Biochemist: The target is bacterial alkyltransferase-like protein 1: MSVYNTIYEIVYQVPWGKVATYGQIAELANLGQKARLVGYALYKIPLETTEIPWHRVINAKGEISHSIWRKGTDYLQRSRLESEGIQFNSQGKINLSEYLWKPPV

The starting binder is a nanobody: QVKLEESGGGLVQAGGSLRLSCAASGRIDDSYLMGWFRQTPGKERELVAAISYEGDFIHYADSVKGRFTISRDNAKSTVYLQMNSLKPEDTAVYYCAALDILSDKDYWGPGTQVTVSS

Predicted complex (target, then binder):
């Protein structure tokens, strides 16, 4: 199984209304300090047609990416998170103590 | 920190070809997505093509699919854009760019002009 498929299976487990960080996904996939591989795997997803909940993966600061590399999908990501009841504060951050996924051991 | 420098731009007839090169210096590793953007005056930069460090992910804008090919040579820290079947609409400044996907920081070259005459 490719490392990307392992990442996708873990991202699939992030529940509705919760978020996970790139580092958290990487740790669960046994990638150690290679959280960047999570970023690559998520960049490869056909965002409009996928069933993978890529929108639930954010950085360790509670932020979504606004990079133009993501083809303007920051609006879509925020819209999907808000539809799941996740709130952004006035600085555009998500409170990780409230929304971070706590996966089973 | 990453420094990027483009070369290979210039004037070309419609239907012709150009190959852009982007030399990267600094710490380039498997955390970086590399690519090309272009910009015409008064418009936002648009992504033209992107390639992952390992080359297993490649993306093209719809307007260039089938005409442009992105590639990389990691031993030379260089990314290439082969542009074939050029059209006047491809006239723009082309920027090499790198994204550190972990930090979400991007880096930009100074740009190289491509002009396609009809």
């Amino acid at each position: 199984m490719s490392v990307y498929n392992t990442i996708y299976e873990i991202v699939y487990q992030v529940p509705w209304g919760k978020v996970a960080t790139y580092g958290q996904i990487a740790e669960l996939a046994n990638l150690g300090q290679k959280a960047r591989l999570v970023g690559y795997a998520l960049y490869k997803i056909p965002l409009e047609t996928t069933e993978i909940p890529w929108h639930r993966v954010i950085n360790a600061k509670g932020e979504i990416s606004h990079s133009i590399w993501r083809k303007g999908t920051d609006y879509l990501q925020r819209s999907r998170l808000e539809s799941e009841g996740i709130q952004f504060n006035s600085q555009g951050k998500i409170n990780l103590s409230e929304y971070l996924w706590k996966p089973p051991v | 920190q990453v420094k990027l420098e483009e070369s290979g731009g210039g004037l070309v007839q419609a239907g012709g070809s150009l190959r852009l090169s982007c030399a990267a210096s600094g710490r380039i590793d498997d955390s970086y997505l590399m690519g090309w953007f272009r910009q015409t005056p008064g418009k936002e930069r648009e992504l033209v093509a992107a390639i992952s460090y390992e080359g297993d992910f490649i993306h093209y804008a719809d307007s260039v699919k089938g005409r442009f090919t992105i590639s990389r040579d990691n031993a030379k820290s260089t990314v290439y854009l082969q542009m074939n079947s050029l059209k006047p609409e491809d006239t723009a400044v082309y920027y090499c760019a790198a994204l550190d996907i972990l930090s979400d920081k991007d880096y930009w070259g100074p740009g190289t002009q491509v002009t396609v005459s009809s």

Where do they meet?

Structural biologist: The target offers a helical stretch carrying Arg36, Gly39, Tyr40, Tyr43 and Lys44, and a loop region carrying Asn59, Ser65, Ser67, Ile68, Trp69 and Arg70. Numbering is sequential along each chain, without an antibody scheme. All structures and binding effects here are computed, not measured.

Biochemist: What happens with the binder's Asp56 to Tyr in CDR2, plus Ala97 to Val and Ala98 to Tyr in CDR3?

Structural biologist: Asp56 has no steady partner; Ala97 rests against target Trp69, which Ala98 only grazes. The variant is expected to be a weaker binder than the starting design, which remains our reference, the best so far. Its pose is uncertain, so no single change can be blamed.

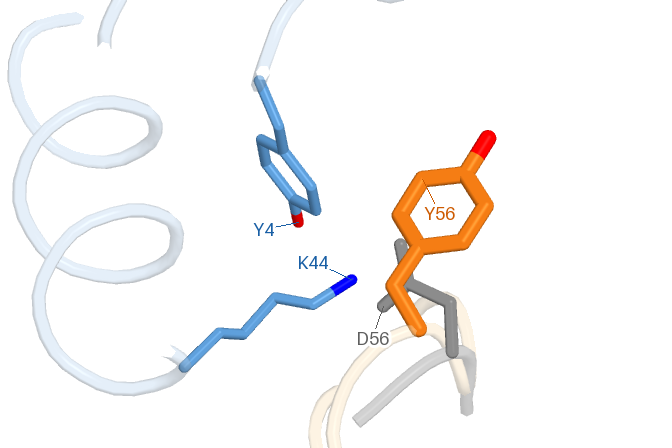
Asp56 to Tyr, overlaid on the reference pose near target Tyr4 and Lys44, with the old side chain gray, the new orange and target residues blue. Each close-up shows one of several predicted models, with close polar atoms joined by dashes; the text goes by what most predictions agree on, which may be fewer bonds.

Biochemist: And Asp106 to Glu, in CDR3?

Structural biologist: Asp106 just brushes target Trp69. Predicted binding is about the same, so the reference stays. The longer glutamate reaches a hydrogen bond with target Ser67, and binder Leu102 meets target Tyr22, without evident benefit.

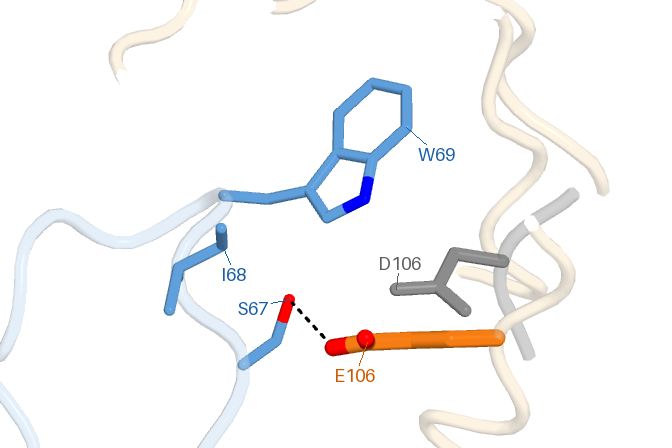
Asp106 to Glu beside target Ser67, Ile68 and Trp69.

Biochemist: What about Asp30 to Ser and Gly35 to Phe in CDR1, with Leu102 to Ile in CDR3?

Structural biologist: Asp30 forms a salt bridge with target Arg36 and a backbone hydrogen bond with target Tyr40. Gly35 skims target Trp69, while Leu102 lies against target Ala35 and Arg36. The combination is predicted to impair binding. No reliable pose emerges; lost charge pairing or crowding near the tryptophan could contribute.

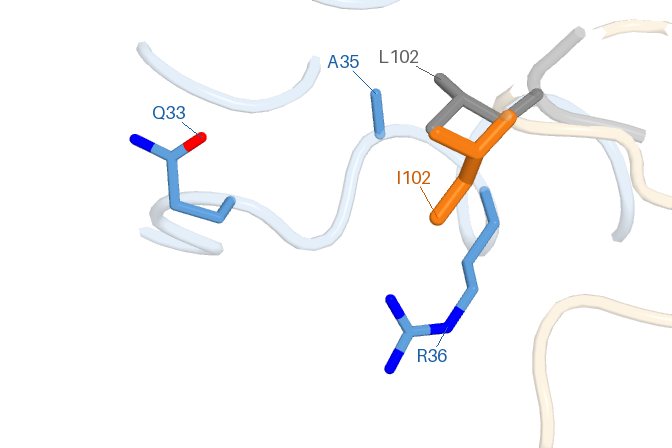
Leu102 to Ile, overlaid on the reference pose near target Gln33, Ala35 and Arg36.

Biochemist: Suppose Leu99 to Phe, in CDR3, accompanies Asp106 to Glu?

Structural biologist: Leu99 sits against target Trp69, which Asp106 hardly reaches. This pair is predicted to improve binding and becomes the reference. Phe99 spreads across target Ser67, Trp69 and Arg70, and Glu106 hydrogen-bonds to that serine. Binder Ile101 gains a backbone hydrogen bond to target Arg70, Asp104 bonds to target Asn59, and Leu102 meets target Tyr22. Since Glu106 alone makes little difference, the broad aromatic ring probably drives the gain, perhaps with the glutamate's help.

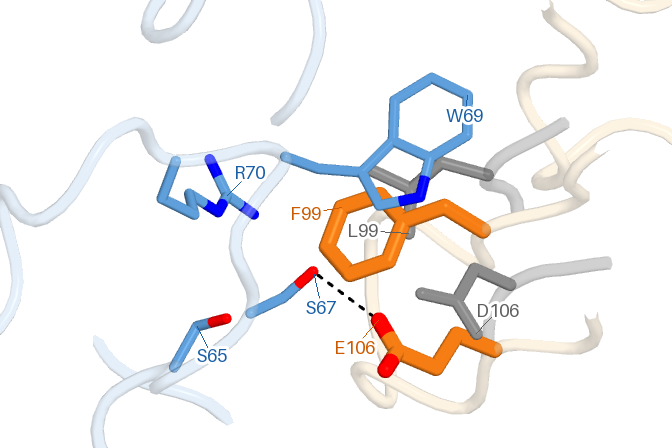
Leu99 to Phe and Asp106 to Glu with target Ser65, Ser67, Trp69 and Arg70.

Biochemist: How does Ile101 to Leu fare in the same loop?

Structural biologist: Ile101 touches target Arg36, Gly39, Tyr40 and Tyr43, besides its backbone bond. The variant is expected to bind about equally well and is not kept. Leucine preserves all but the Arg36 contact, while a few contacts elsewhere lapse, including binder Asp104's hydrogen bond to target Ser65. The isomers seem interchangeable in this setting.

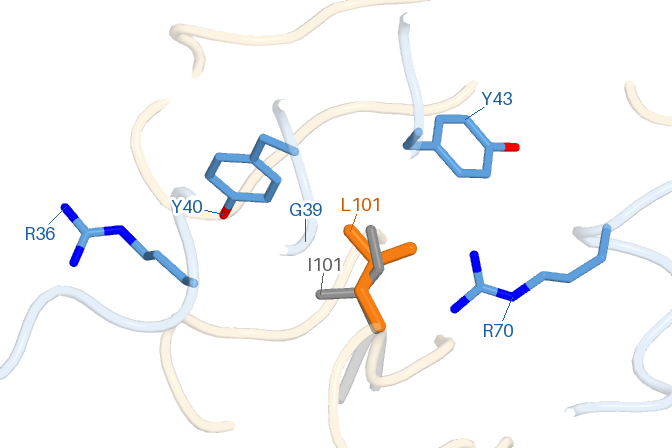
Ile101 to Leu among target Arg36, Gly39, Tyr40, Tyr43 and Arg70.

Biochemist: And Phe99 to Leu together with Ile101 to Val?

Structural biologist: Phe99 covers the target loop around Trp69, and Ile101 the helix around Tyr40. The result is expected to be a far weaker binder, with no dependable pose. Shrinking both side chains plausibly loosens the fit against both surfaces.

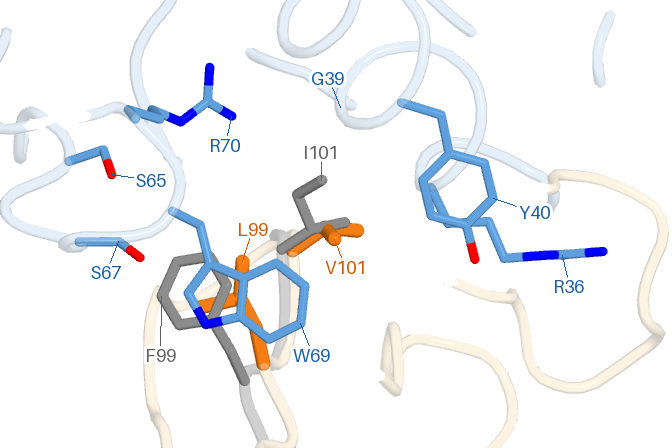
Phe99 to Leu and Ile101 to Val near target Arg36, Tyr40, Trp69 and Arg70.

Biochemist: What of Ala98 to Met with Phe99 to Tyr?

Structural biologist: Ala98 grazes target Trp69, while Phe99 contacts target Ser67, Trp69 and Arg70. Predicted binding hardly moves, and the reference stands. Met98 stays peripheral. Tyr99 keeps a ring against the tryptophan and hydrogen-bonds to target Ser65 and Arg70, but binder Asp30 loses its salt bridge to target Arg36. Gains and losses may cancel.

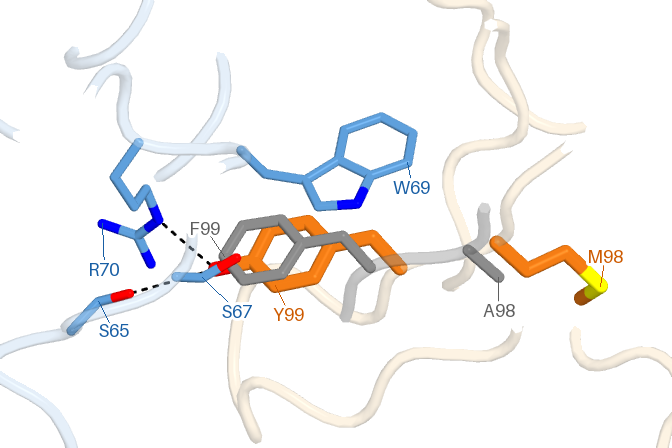
Ala98 to Met and Phe99 to Tyr beside target Ser65, Ser67, Trp69 and Arg70.

Biochemist: Take Asp30 to Ser, Ala50 to Ile in CDR2, and Phe99 to Ile. What follows?

Structural biologist: Asp30 pairs with target Arg36; Ala50 and Phe99 both lean on target Trp69. These changes are predicted to impair binding greatly. The variant cannot be placed reliably, though losing a charge and a ring while adding bulk beside the tryptophan offers several possible causes.

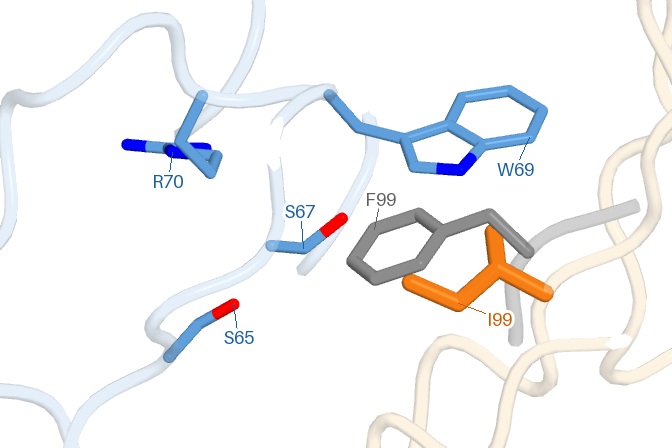
Phe99 to Ile with target Ser65, Ser67, Trp69 and Arg70.

Biochemist: How about Gly35 to Lys, Phe57 to Asn and Ser103 to Asp, one in each CDR?

Structural biologist: Phe57 lies across target Tyr40, Tyr43 and Lys44. Gly35 and Ser103 only brush target Trp69 and Asn59, respectively. A much weaker binder is expected. Its contacts are unresolved, but removing the ring from the helix is a reasonable suspect.

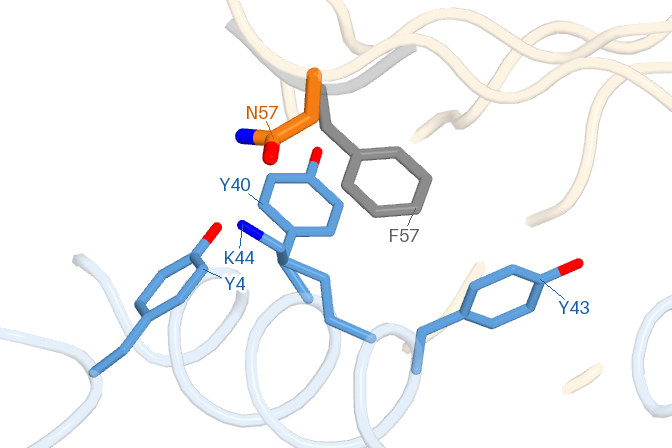
Phe57 to Asn, overlaid on the reference pose near target Tyr4, Tyr40, Tyr43 and Lys44.

Biochemist: And Met34 to Leu, in CDR1?

Structural biologist: Met34 scarcely reaches target Trp69. The change is predicted to leave binding much as it is, and is not carried forward. Leucine is equally marginal to the interface, which probably explains why.

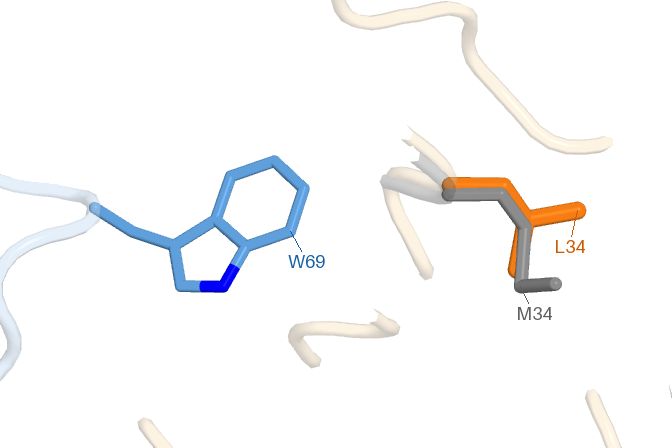
Met34 to Leu near target Trp69.

Biochemist: What does Asp104 to Glu do in CDR3?

Structural biologist: Asp104 hydrogen-bonds to target Asn59 and Ser65. Lengthening it is predicted to impair binding. Glu104 keeps the asparagine bond and gains a salt bridge to target Arg70, but touches the serine without bonding to it. The shorter acid may fit this polar spot better; a new salt bridge is no guarantee of a gain.

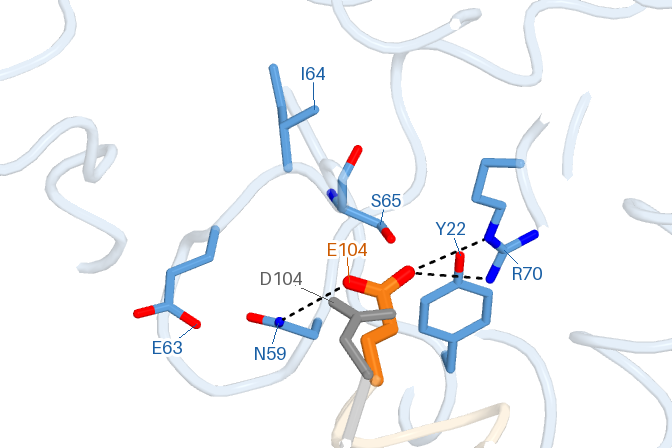
Asp104 to Glu among target Tyr22, Asn59, Ser65 and Arg70.

Biochemist: And Phe57 to Gln by itself?

Structural biologist: That replaces the ring lying on target Tyr40, Tyr43 and Lys44. The variant is expected to be a far weaker binder, and has no trustworthy pose. Here the loss belongs to one position. A flexible, polar amide presumably cannot match a flat hydrophobic face against the tyrosines and the lysine's carbon chain.

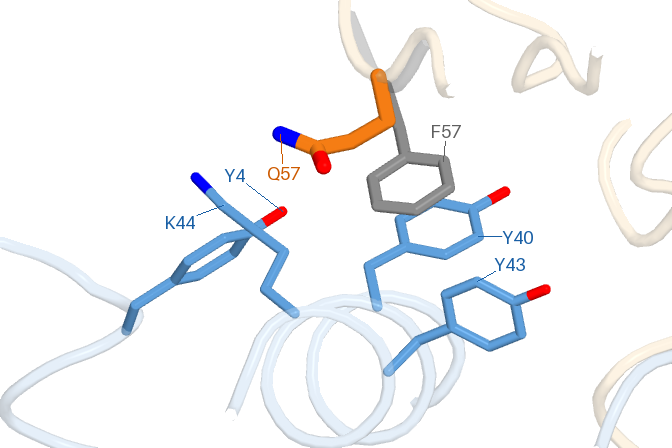
Phe57 to Gln, overlaid on the reference pose near target Tyr4, Tyr40, Tyr43 and Lys44.

Biochemist: What about Tyr53 to Trp and His59 to Val, both in CDR2?

Structural biologist: Tyr53 skims target Tyr40, and His59 hydrogen-bonds to target Lys71. Together the changes are predicted to improve binding, giving a new reference. Neither new residue holds a steady target contact, and binder Glu54 loses a salt bridge to target Arg36, so the contacts do not explain the gain.

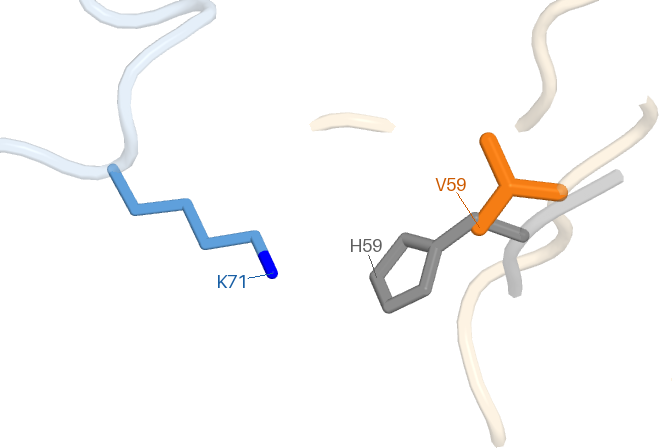
His59 to Val near target Lys71.

Biochemist: How does Ile101 to Leu behave on this reference?

Structural biologist: Here Ile101 touches target Arg36, Gly39 and Tyr40, with a backbone bond to target Arg70. The variant is expected to be a far stronger binder and becomes the reference. Leu101 keeps that bond and trades target Arg36 for Tyr43, while binder Ser52 and Asp56 gain hydrogen bonds to target Tyr40. Because the same change is neutral on the earlier reference, leucine's shape seems to help only alongside the altered CDR2, perhaps letting that loop settle against the helix.

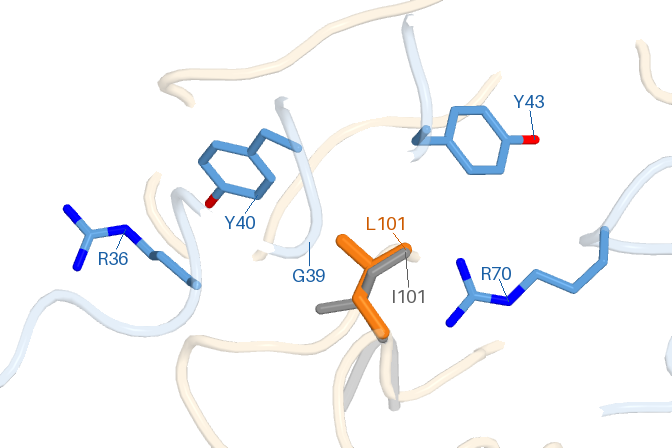
Ile101 to Leu with target Arg36, Gly39, Tyr40, Tyr43 and Arg70.

Biochemist: And Asp30 to Glu with Ser103 to Tyr?

Structural biologist: Asp30 makes its salt bridge to target Arg36; Ser103 grazes target Asn59. The pair is predicted to impair binding severely. Glu30 still touches the arginine and makes a backbone hydrogen bond to it, but no salt bridge, and Tyr103 finds no steady partner. Binder Asp56 also loses its salt bridge to that arginine. Disrupted charge pairing is a likely cause, though neither change is isolated.

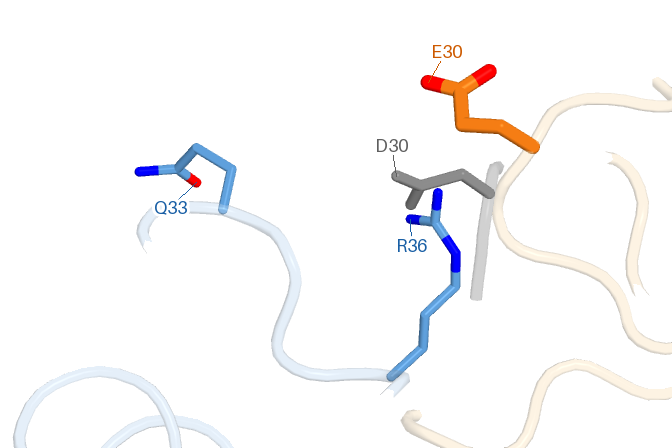
Asp30 to Glu beside target Gln33 and Arg36.

Biochemist: What happens with Met34 to Leu, Ile58 to Leu in CDR2, and Ala97 to Gly?

Structural biologist: Ala97 rests on target Trp69, Met34 brushes it, and Ile58 has no steady target contact. A stronger binder is expected, and all three changes are kept. Both leucines remain peripheral. Gly97 hardly reaches target Trp69, which now meets Trp108 of the binder's framework. Removing a methyl group may let the rings approach, but glycine cannot be credited alone.

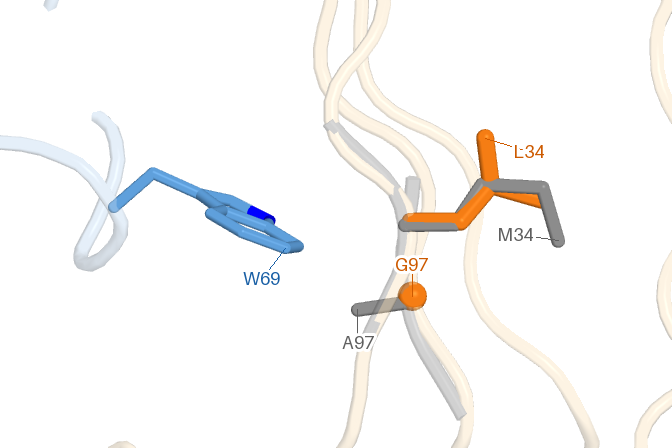
Ala97 to Gly and Met34 to Leu near target Trp69.

Biochemist: Which design comes out best overall?

Structural biologist: That variant, which has a confidently modelled interface and is expected to be a far stronger binder than the start. It carries Leu34, Trp53, Leu58, Val59, Gly97, Phe99, Leu101 and Glu106, with Val59 now touching target Tyr43. Its sequence is: QVKLEESGGGLVQAGGSLRLSCAASGRIDDSYLLGWFRQTPGKERELVAAISWEGDFLVYADSVKGRFTISRDNAKSTVYLQMNSLKPEDTAVYYCGAFDLLSDKEYWGPGTQVTVSS

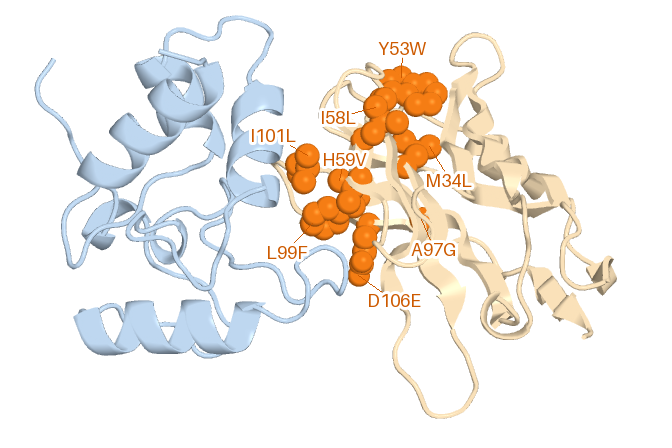
The final complex, with the target pale blue, the binder pale orange and side chains that differ from the start as orange spheres.

Biochemist: So what does this target want from a binder?

Structural biologist: The predictions favor hydrophobic cover over two aromatic patches. On the helix, target Tyr40 and Tyr43 suit the binder's Phe57 and, given the altered CDR2, Leu101. On the loop, target Trp69 suits an aromatic ring at binder position 99, phenylalanine or perhaps tyrosine, with framework Phe37 and Trp108 covering both it and target Ile68.

Around these patches they favor short acids: binder Asp30 and Asp56 facing target Arg36, and binder Asp104 among target Asn59, Ser65 and Arg70.

In the binder, they argue against a polar amide at 57, a longer acid at 104, and shrinking 99 and 101 together. Replacing Asp30 or enlarging the small residues at 35, 50 and 97 also looks unfavorable, although that evidence comes only from combined changes.